# Designing a nanobody against a tRNA-binding domain

Our target was the tRNA-binding domain of the phenylalanine–tRNA ligase beta subunit from Dehalococcoides mccartyi. The site combined hydrophobic strand residues with charged side chains on loops and a helix.

Target sequence: KDKWPNVYVGQIMEVNRHPNADRLVLVKVDWGQGQETVVTGAPNCKAGDKVVFARTGAVLIDGHNGKEMVLKPAVLRGVESCGMVCSERELGLSDEHEGILILPADAPVGMLAS

Starting nanobody: EVQLLESGGGLVQPGGSLRLSCAASGRTSSIFAMGWFRQAPGKGREFVATIDVEDGTTYYGDSVKGRFTISRDNSKNTAYLQMNSLRAEDTAVYYCAAIDYLRVGLFPFGGFDYWGQGTQVTVSS

The predicted pose of the binder on its target:
């Protein structure tokens, strides 16, 4: 049973500086059926890493009370972000959110991350 | 860490105005956005407003749009909520909250990792 529809194993293809924000990066993610660019402030994004990628429309955990929210596209300092690279906190796995969750290198890109 | 301290709550008559302030301290460079939520007795926490601390982009909840204005003084690391045309249903504890740069993907409605203790606003009929 899928726990997180629209949440996939992805692979970071490139990490580029945000043109308008020093603390943000643009992360291109291959999620198996295409590529999306997301904006993040996470410090541990590195090309080649396997990650948990949420597409717009994904239902994620937002905060301490376990409340769910639907991920929507956003414009972050002038750059559109279509998706999110998740930490354990968004997945309800722990309160860890100091960076994004890095999956084992053999995680299969494009598989649902449930 | 980031600390948020609200002030400006109180008792006001319907139709009146009130301005809330939220001063951020600590690691304020980690703040991407500041915002306000409110919680009325017996209800869940409701989104009120948020502001991107750099480019000033704002979002408002439907119930307050046109009546409340969020703003920020970057030199003081302080956000303000100007509340006009207050109604009895605006009675709530108002919480300041902030989004860390790590959680920007949930802006504007989510990702609020830092919270104040709240300030009471009462609109008496």
């Amino acid at each position: 049973k899928d726990k997180w529809p629209n949440v996939y194993v992805g692979q970071i293809m490139e990490v580029n500086r945000h043109p308008n924000a020093d603390r943000l990066v643009l992360v291109k993610v291959d999620w198996g059926q295409g590529q999306e660019t997301v904006v993040t402030g996470a410090p541990n994004c590195k090309a080649g890493d396997k990650v948990v990628f949420a597409r717009t429309g994904a239902v994620l955990i937002d905060g301490h009370n376990g409340k769910e929210m639907v991920l929507k596209p956003a414009v972050l300092r002038g750059v559109e972000s279509c998706g999110m690279v998740c930490s354990e906190r968004e997945l309800g796995l722990s309160d860890e959110h100091e960076g994004i969750l890095i999956l084992p290198a053999d995680a299969p890109v494009g598989m649902l991350a449930s | 860490e980031v600390q948020l301290l609200e002030s400006g709550g109180g008792l006001v008559q319907p139709g009146g105005s009130l301005r809330l302030s939220c001063a951020a301290s600590g690691r304020t460079s980690s703040i991407f956005a500041m915002g306000w939520f409110r919680q009325a007795p017996g209800k869940g926490r409701e989104f009120v407003a948020t502001i991107d601390v750099e480019d000033g982009t704002t979002y408002y909840g439907d119930s307050v749009k046109g009546r409340f204005t969020i703003s920020r003084d970057n030199s003081k690391n302080t956000a303000y909520l100007q509340m006009n045309s207050l109604r009895a249903e605006d009675t709530a504890v108002y919480y300041c909250a902030a989004i860390d740069y790590l959680r920007v993907g949930l802006f504007p409605f989510g990702g609020f990792d830092y919270w104040g203790q709240g300030t009471q606003v009462t609109v008496s009929s």

Every structure and binding effect here was predicted by computer, not measured. Numbering is sequential along each chain; changed residues are always the binder's, and their contact partners the target's.

At the start, the binder's F32 in CDR1, D52, E54 and D55 in CDR2, and Y101 in CDR3 gathered around target R77. Further along CDR3, residues 103 to 113 reached hydrophobic side chains and the target's helical R89 and E90.

1. We began with E54K/G111K. E54 had rested against target R77, and the G111 backbone had hydrogen-bonded to D62. The pair badly hurt predicted binding. No reliable complex emerged; perhaps lysine repelled R77, or position 111 lacked room.

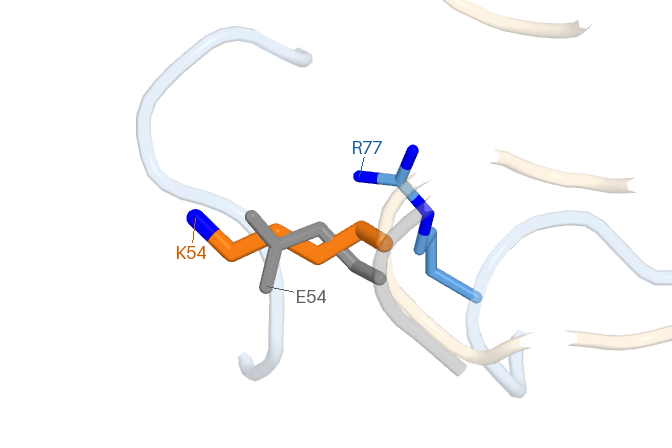
E54K beside target R77, with the old side chain gray, the new one orange and target residues blue. Throughout, dashed lines are the polar contacts of just the one model drawn; the discussion ignores those that don't recur across predictions.

2. D52Y/D113S replaced aspartates that formed salt bridges with target R77 and R89, respectively. Relative to the start, it was predicted to be highly detrimental. The binder could not be placed with confidence, plausibly because both charge pairs were gone.

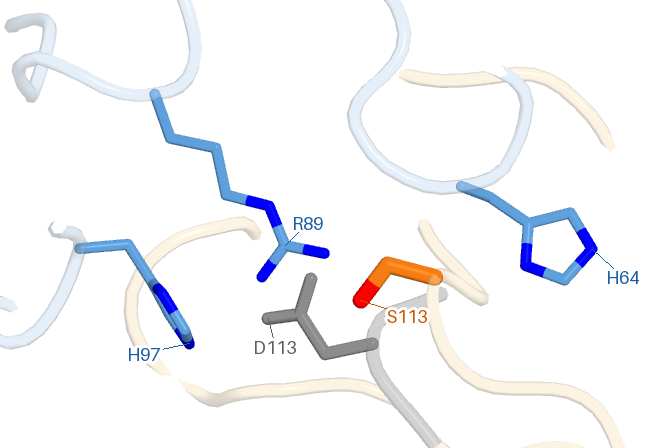
D113S with target H64, R89 and H97.

3. L106F/D113Q changed a leucine touching target M69 and M84, and the aspartate paired with R89. With these changes, the modelled complex was more stable, making this the best design so far. F106 kept the leucine's partners and added L60, I61, D62, L71 and E90, while Q113 traded the salt bridge for a hydrogen bond to H97. Binder V104 lost contact with T40. The broad ring probably filled the hydrophobic patch better, though neither change was tested alone.

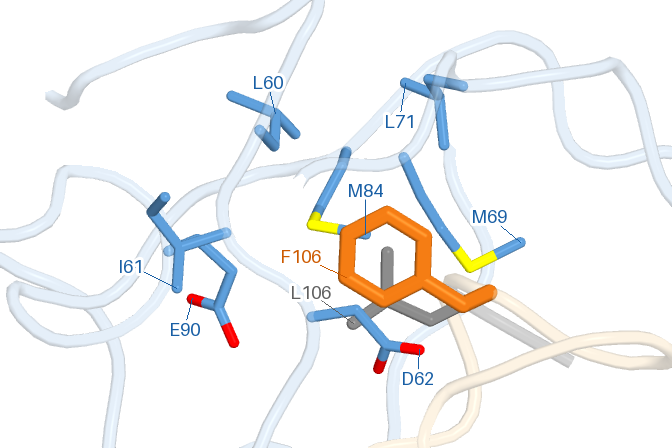
L106F among target L60, I61, D62, M69, L71, M84 and E90.

4. On that new background, L102V/F106Y altered the ring and a leucine that grazed target G41 to P43, H97 and E98. Computed binding suffered greatly. V102 touched A42, and Y106 hydrogen-bonded to E90 but lost L60, I61, D62 and L71. The hydroxyl may have drawn the ring from its hydrophobic seat.

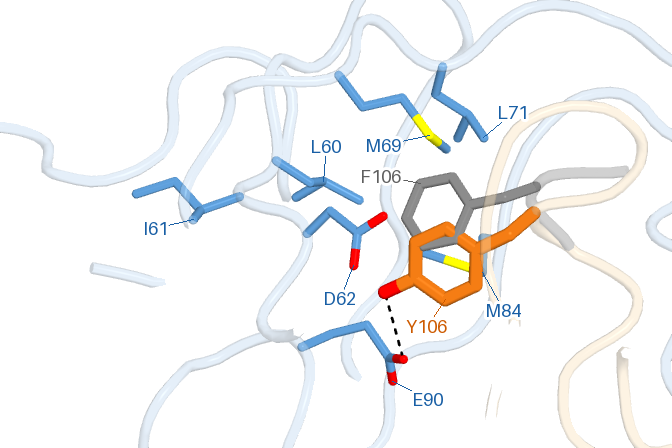
F106Y with target L60, M69, M84 and E90.

5. G105P/G111I replaced two glycines, one brushing target L71 and M84, the other bonded to D62. This was likely to be very harmful to binding. No dependable arrangement was found; rigid proline and branched isoleucine may have obstructed the loop's fold.

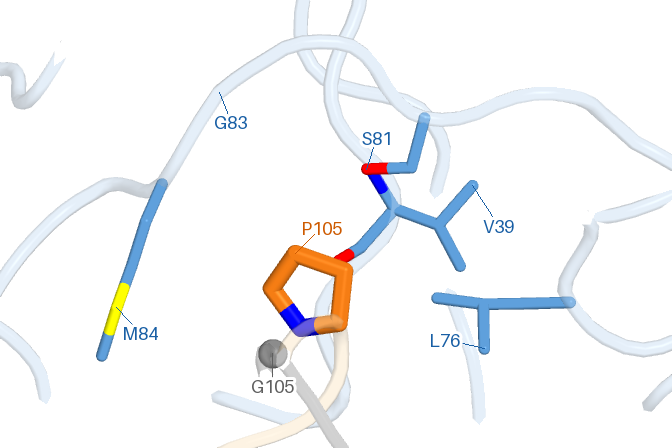
G105P near target V39, L76 and M84.

6. In F32E/G105K, the glycine near target M84 changed along with F32, which lay against L76 and R77 and bonded to R77 through its backbone. The complex was expected to be far less stable. Its geometry was uncertain, but these charges may have been costly beside hydrophobic residues.

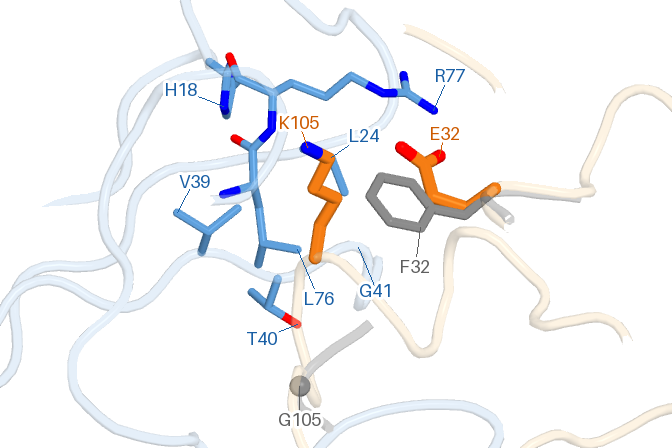
F32E/G105K overlaid on the earlier design's pose, near target L24, V39, L76 and R77.

7. V104L/Q113A changed the valine touching target L24 and L76, and the glutamine bonded to H97. This hurt predicted binding. L104 retained only L24, A113 touched H64, and binder F106 lost L71. Leucine may have fitted poorly, or the missing hydrogen bond may have mattered.

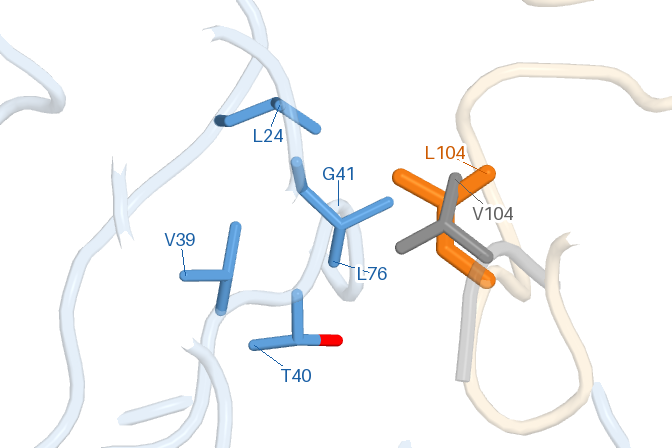
V104L beside target L24, T40 and L76.

8. Y101D/F106G removed two rings: F106 from its hydrophobic patch, and Y101, which touched target R23 and L24 and hydrogen-bonded to R77. The predicted effect was severely detrimental. There was no trustworthy complex to inspect, consistent with losing so much packing surface.

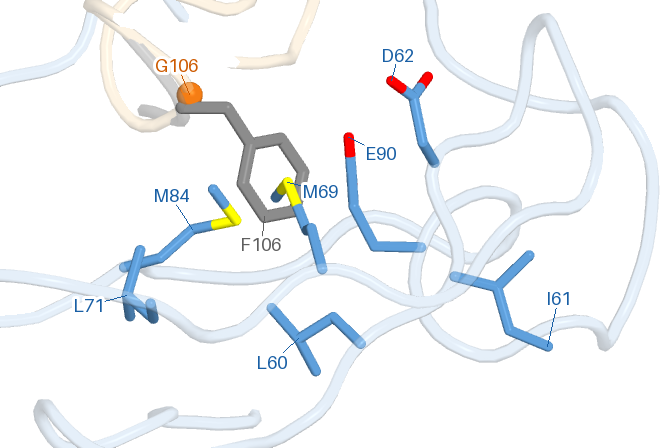
F106G with target L60, M69, L71 and M84.

9. L102V/V104I shortened the loosely engaged leucine and enlarged the valine beside target L24 and L76. The modelled complex became less stable. Yet V102 touched E98, I104 added V39 and T40, and binder Y101 gained a backbone hydrogen bond with G41. The contacts did not explain this loss.

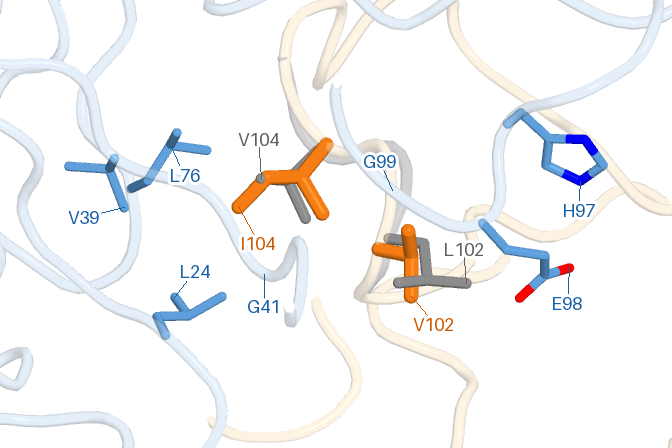
L102V/V104I near target L24, V39, L76 and E98.

10. G105D/Q113D put aspartates in place of the glycine skimming target L71 and M84 and the glutamine bonded to H97. The pair helped predicted binding and became the best design so far. D105 lay against M84, while D113 restored the R89 salt bridge and made a backbone hydrogen bond to H64. Recovering that charge pair was a plausible reason, although D105 may also have contributed.

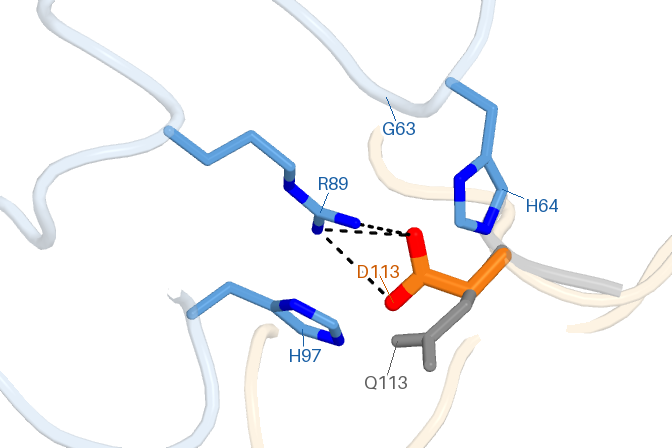
Q113D with target G63, H64, R89 and H97.

11. From there, R103L/D105G removed the aspartate at target M84 and an arginine that paired with E90, touched H97 and hydrogen-bonded to the V85 backbone. This was likely to be strongly detrimental to binding. L103 only grazed R89 and E90, and G105 hardly reached L71 and M84. Losing arginine's polar bonds probably mattered, but the reversion could have too.

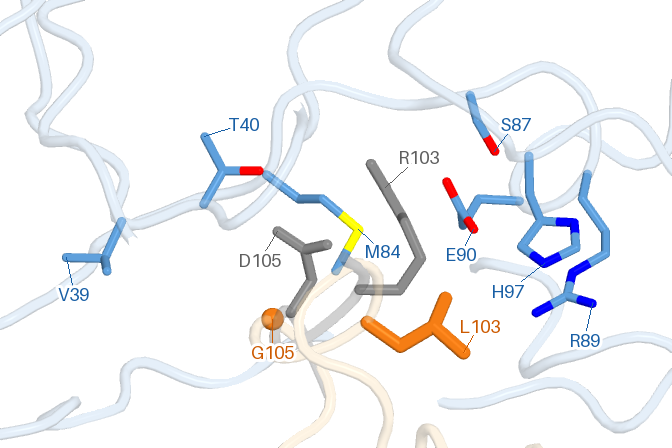
R103L/D105G near target M84, R89, E90 and H97.

12. F32M/D113H exchanged the ring against target L76 and R77, and the aspartate holding H64 and R89. The computed complex was much less stable. Its structure was unresolved; presumably methionine lacked the flat face, and histidine the negative charge, that suited those partners.

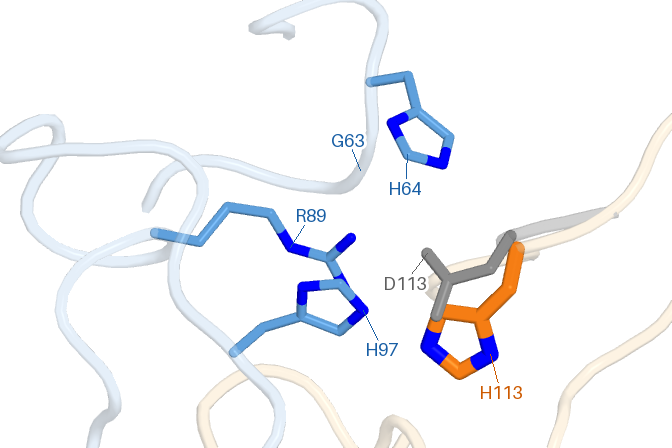
D113H overlaid on the earlier design's pose, beside target H64, R89 and H97.

13. F32Q/G111N put amides in place of that same ring and the glycine bonded to target D62. Predicted binding fell sharply. With no convincing placement, we could only suspect lost aromatic packing or crowding at position 111.

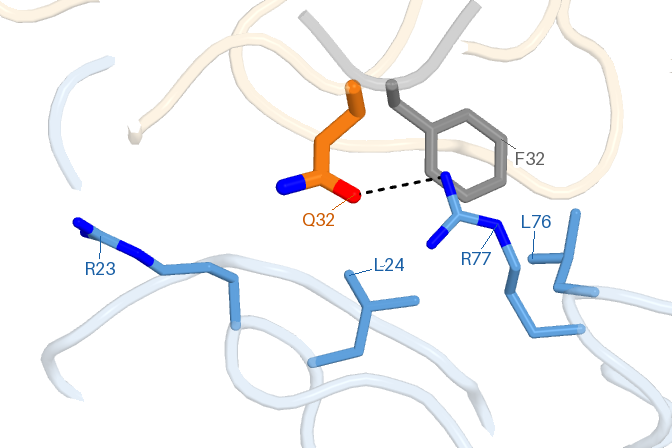
F32Q with target R23, L24, L76 and R77.

14. R103S/D113L replaced the salt-bridge partners of target E90 and R89. Against the best design so far, it was predicted to be detrimental. S103 merely brushed H64, while L113 rested on H64 and H97. That packing apparently could not replace the charge pairs.

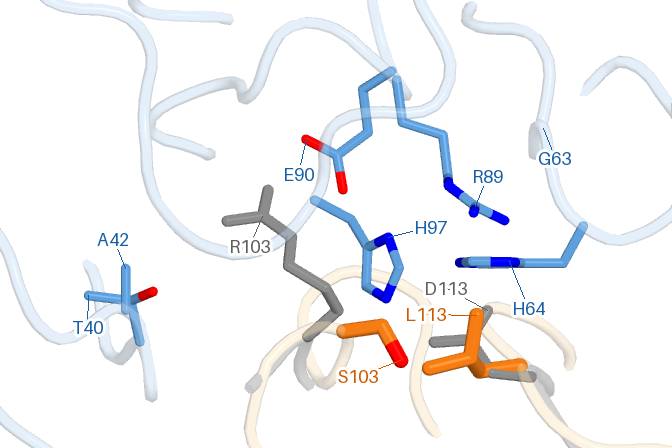
R103S/D113L near target H64, R89, E90 and H97.

15. L102R/F106Y changed a leucine, by now against target P43 and E98, and the ring in the hydrophobic patch. The complex was expected to be much less stable. No clear binding mode emerged, though this second loss involving Y106 cast further suspicion on its hydroxyl.

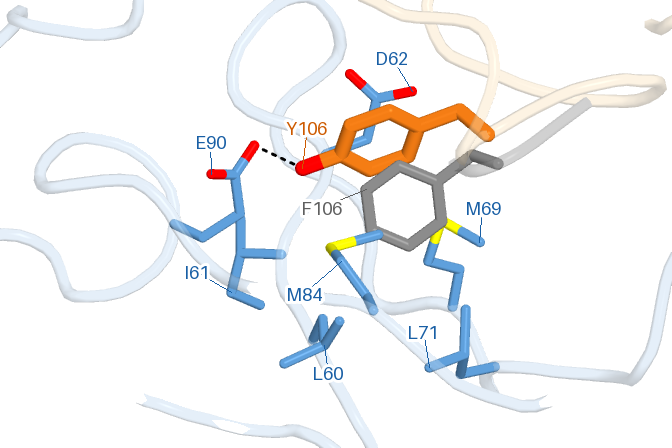
F106Y among target L60, M69, L71, M84 and E90.

16. F106M/G111N altered the same ring and the glycine at target D62. This greatly weakened predicted binding. M106 reached only L60, D62 and M69, while N111 kept the backbone bond and added hydrogen bonds to E90 and the G63 backbone. Lost packing, or strain from replacing glycine, may have outweighed the new bonds.

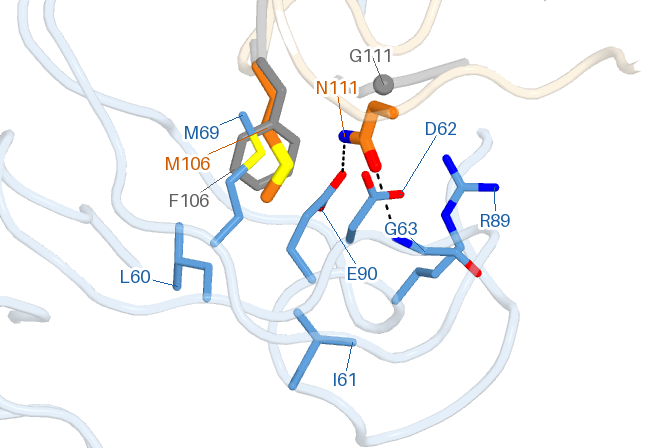
F106M/G111N with target L60, D62, G63, M69 and E90.

17. F32D/E54D changed two residues leaning on target R77, with F32 also covering L76. It was likely to be very damaging to binding. The binder's position was uncertain, but the result suggested that extra negative charge near R77 was no substitute for shape.

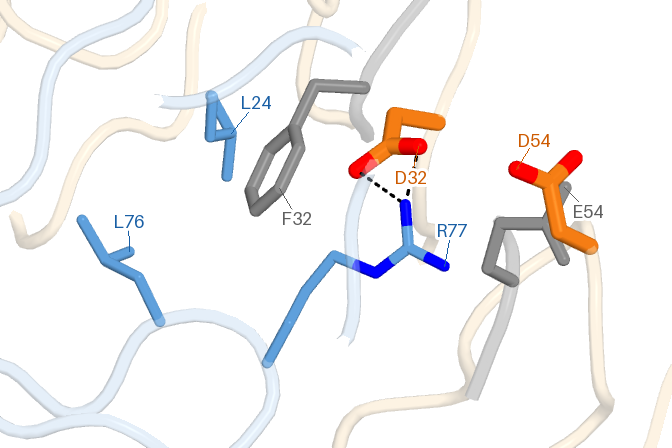
F32D/E54D beside target L24, L76 and R77.

18. D105R/D113E reversed the charge next to target M84 and lengthened the acid bound to H64 and R89. The modelled complex was far less stable. R105 kept M84 and bonded to E90 and the V85 backbone; E113 kept R89 but lost H64, and binder F106 lost L71. Possibly the new arginine competed with binder R103 for the same partners.

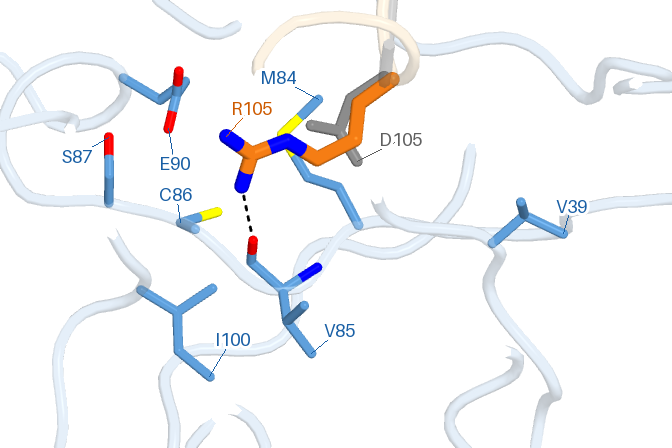
D105R near target M84, V85 and E90.

19. D52N/F106Q neutralized the aspartate paired with target R77 and replaced the ring against L60, M69 and their neighbours. Computed binding dropped steeply. No credible complex formed, perhaps because amides supplied neither the salt bridge nor the hydrophobic surface.

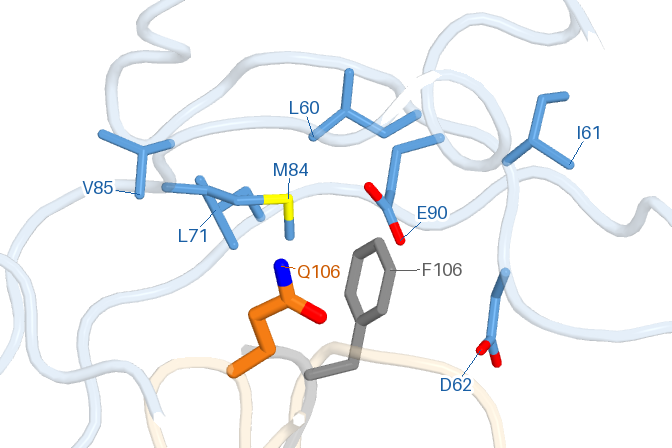
F106Q overlaid on the earlier design's pose, with target L60, L71, M84 and E90.

The overall best came from trial 10. It differed from the start by G105D/L106F, position 113 having returned to aspartate, and was predicted to bind far better, with a confidently modelled interface.

Final sequence: EVQLLESGGGLVQPGGSLRLSCAASGRTSSIFAMGWFRQAPGKGREFVATIDVEDGTTYYGDSVKGRFTISRDNSKNTAYLQMNSLRAEDTAVYYCAAIDYLRVDFFPFGGFDYWGQGTQVTVSS

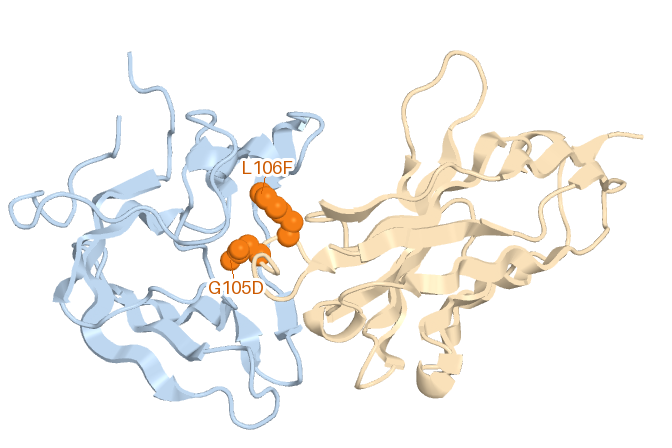
The final complex, with the target pale blue, the binder pale orange and the side chains changed by G105D/L106F as orange spheres.

So what did this target want? The predictions favored phenylalanine at binder position 106, against the target's L60, I61, M69, L71 and M84. They favored keeping the binder's aromatic F32 and Y101 and acidic D52 and E54 around target R77, and its R103 and D113 opposite target E90 and R89. Elsewhere in CDR3, the preferred combination was leucine at 102, compact valine at 104, aspartate at 105 and glycine at 111.

Because changes came in pairs, each preference remained an inference. The predictions argued against removing the rings, adding a hydroxyl at 106, placing positive charge at 105 or enlarging 111, even when new hydrogen bonds appeared in return.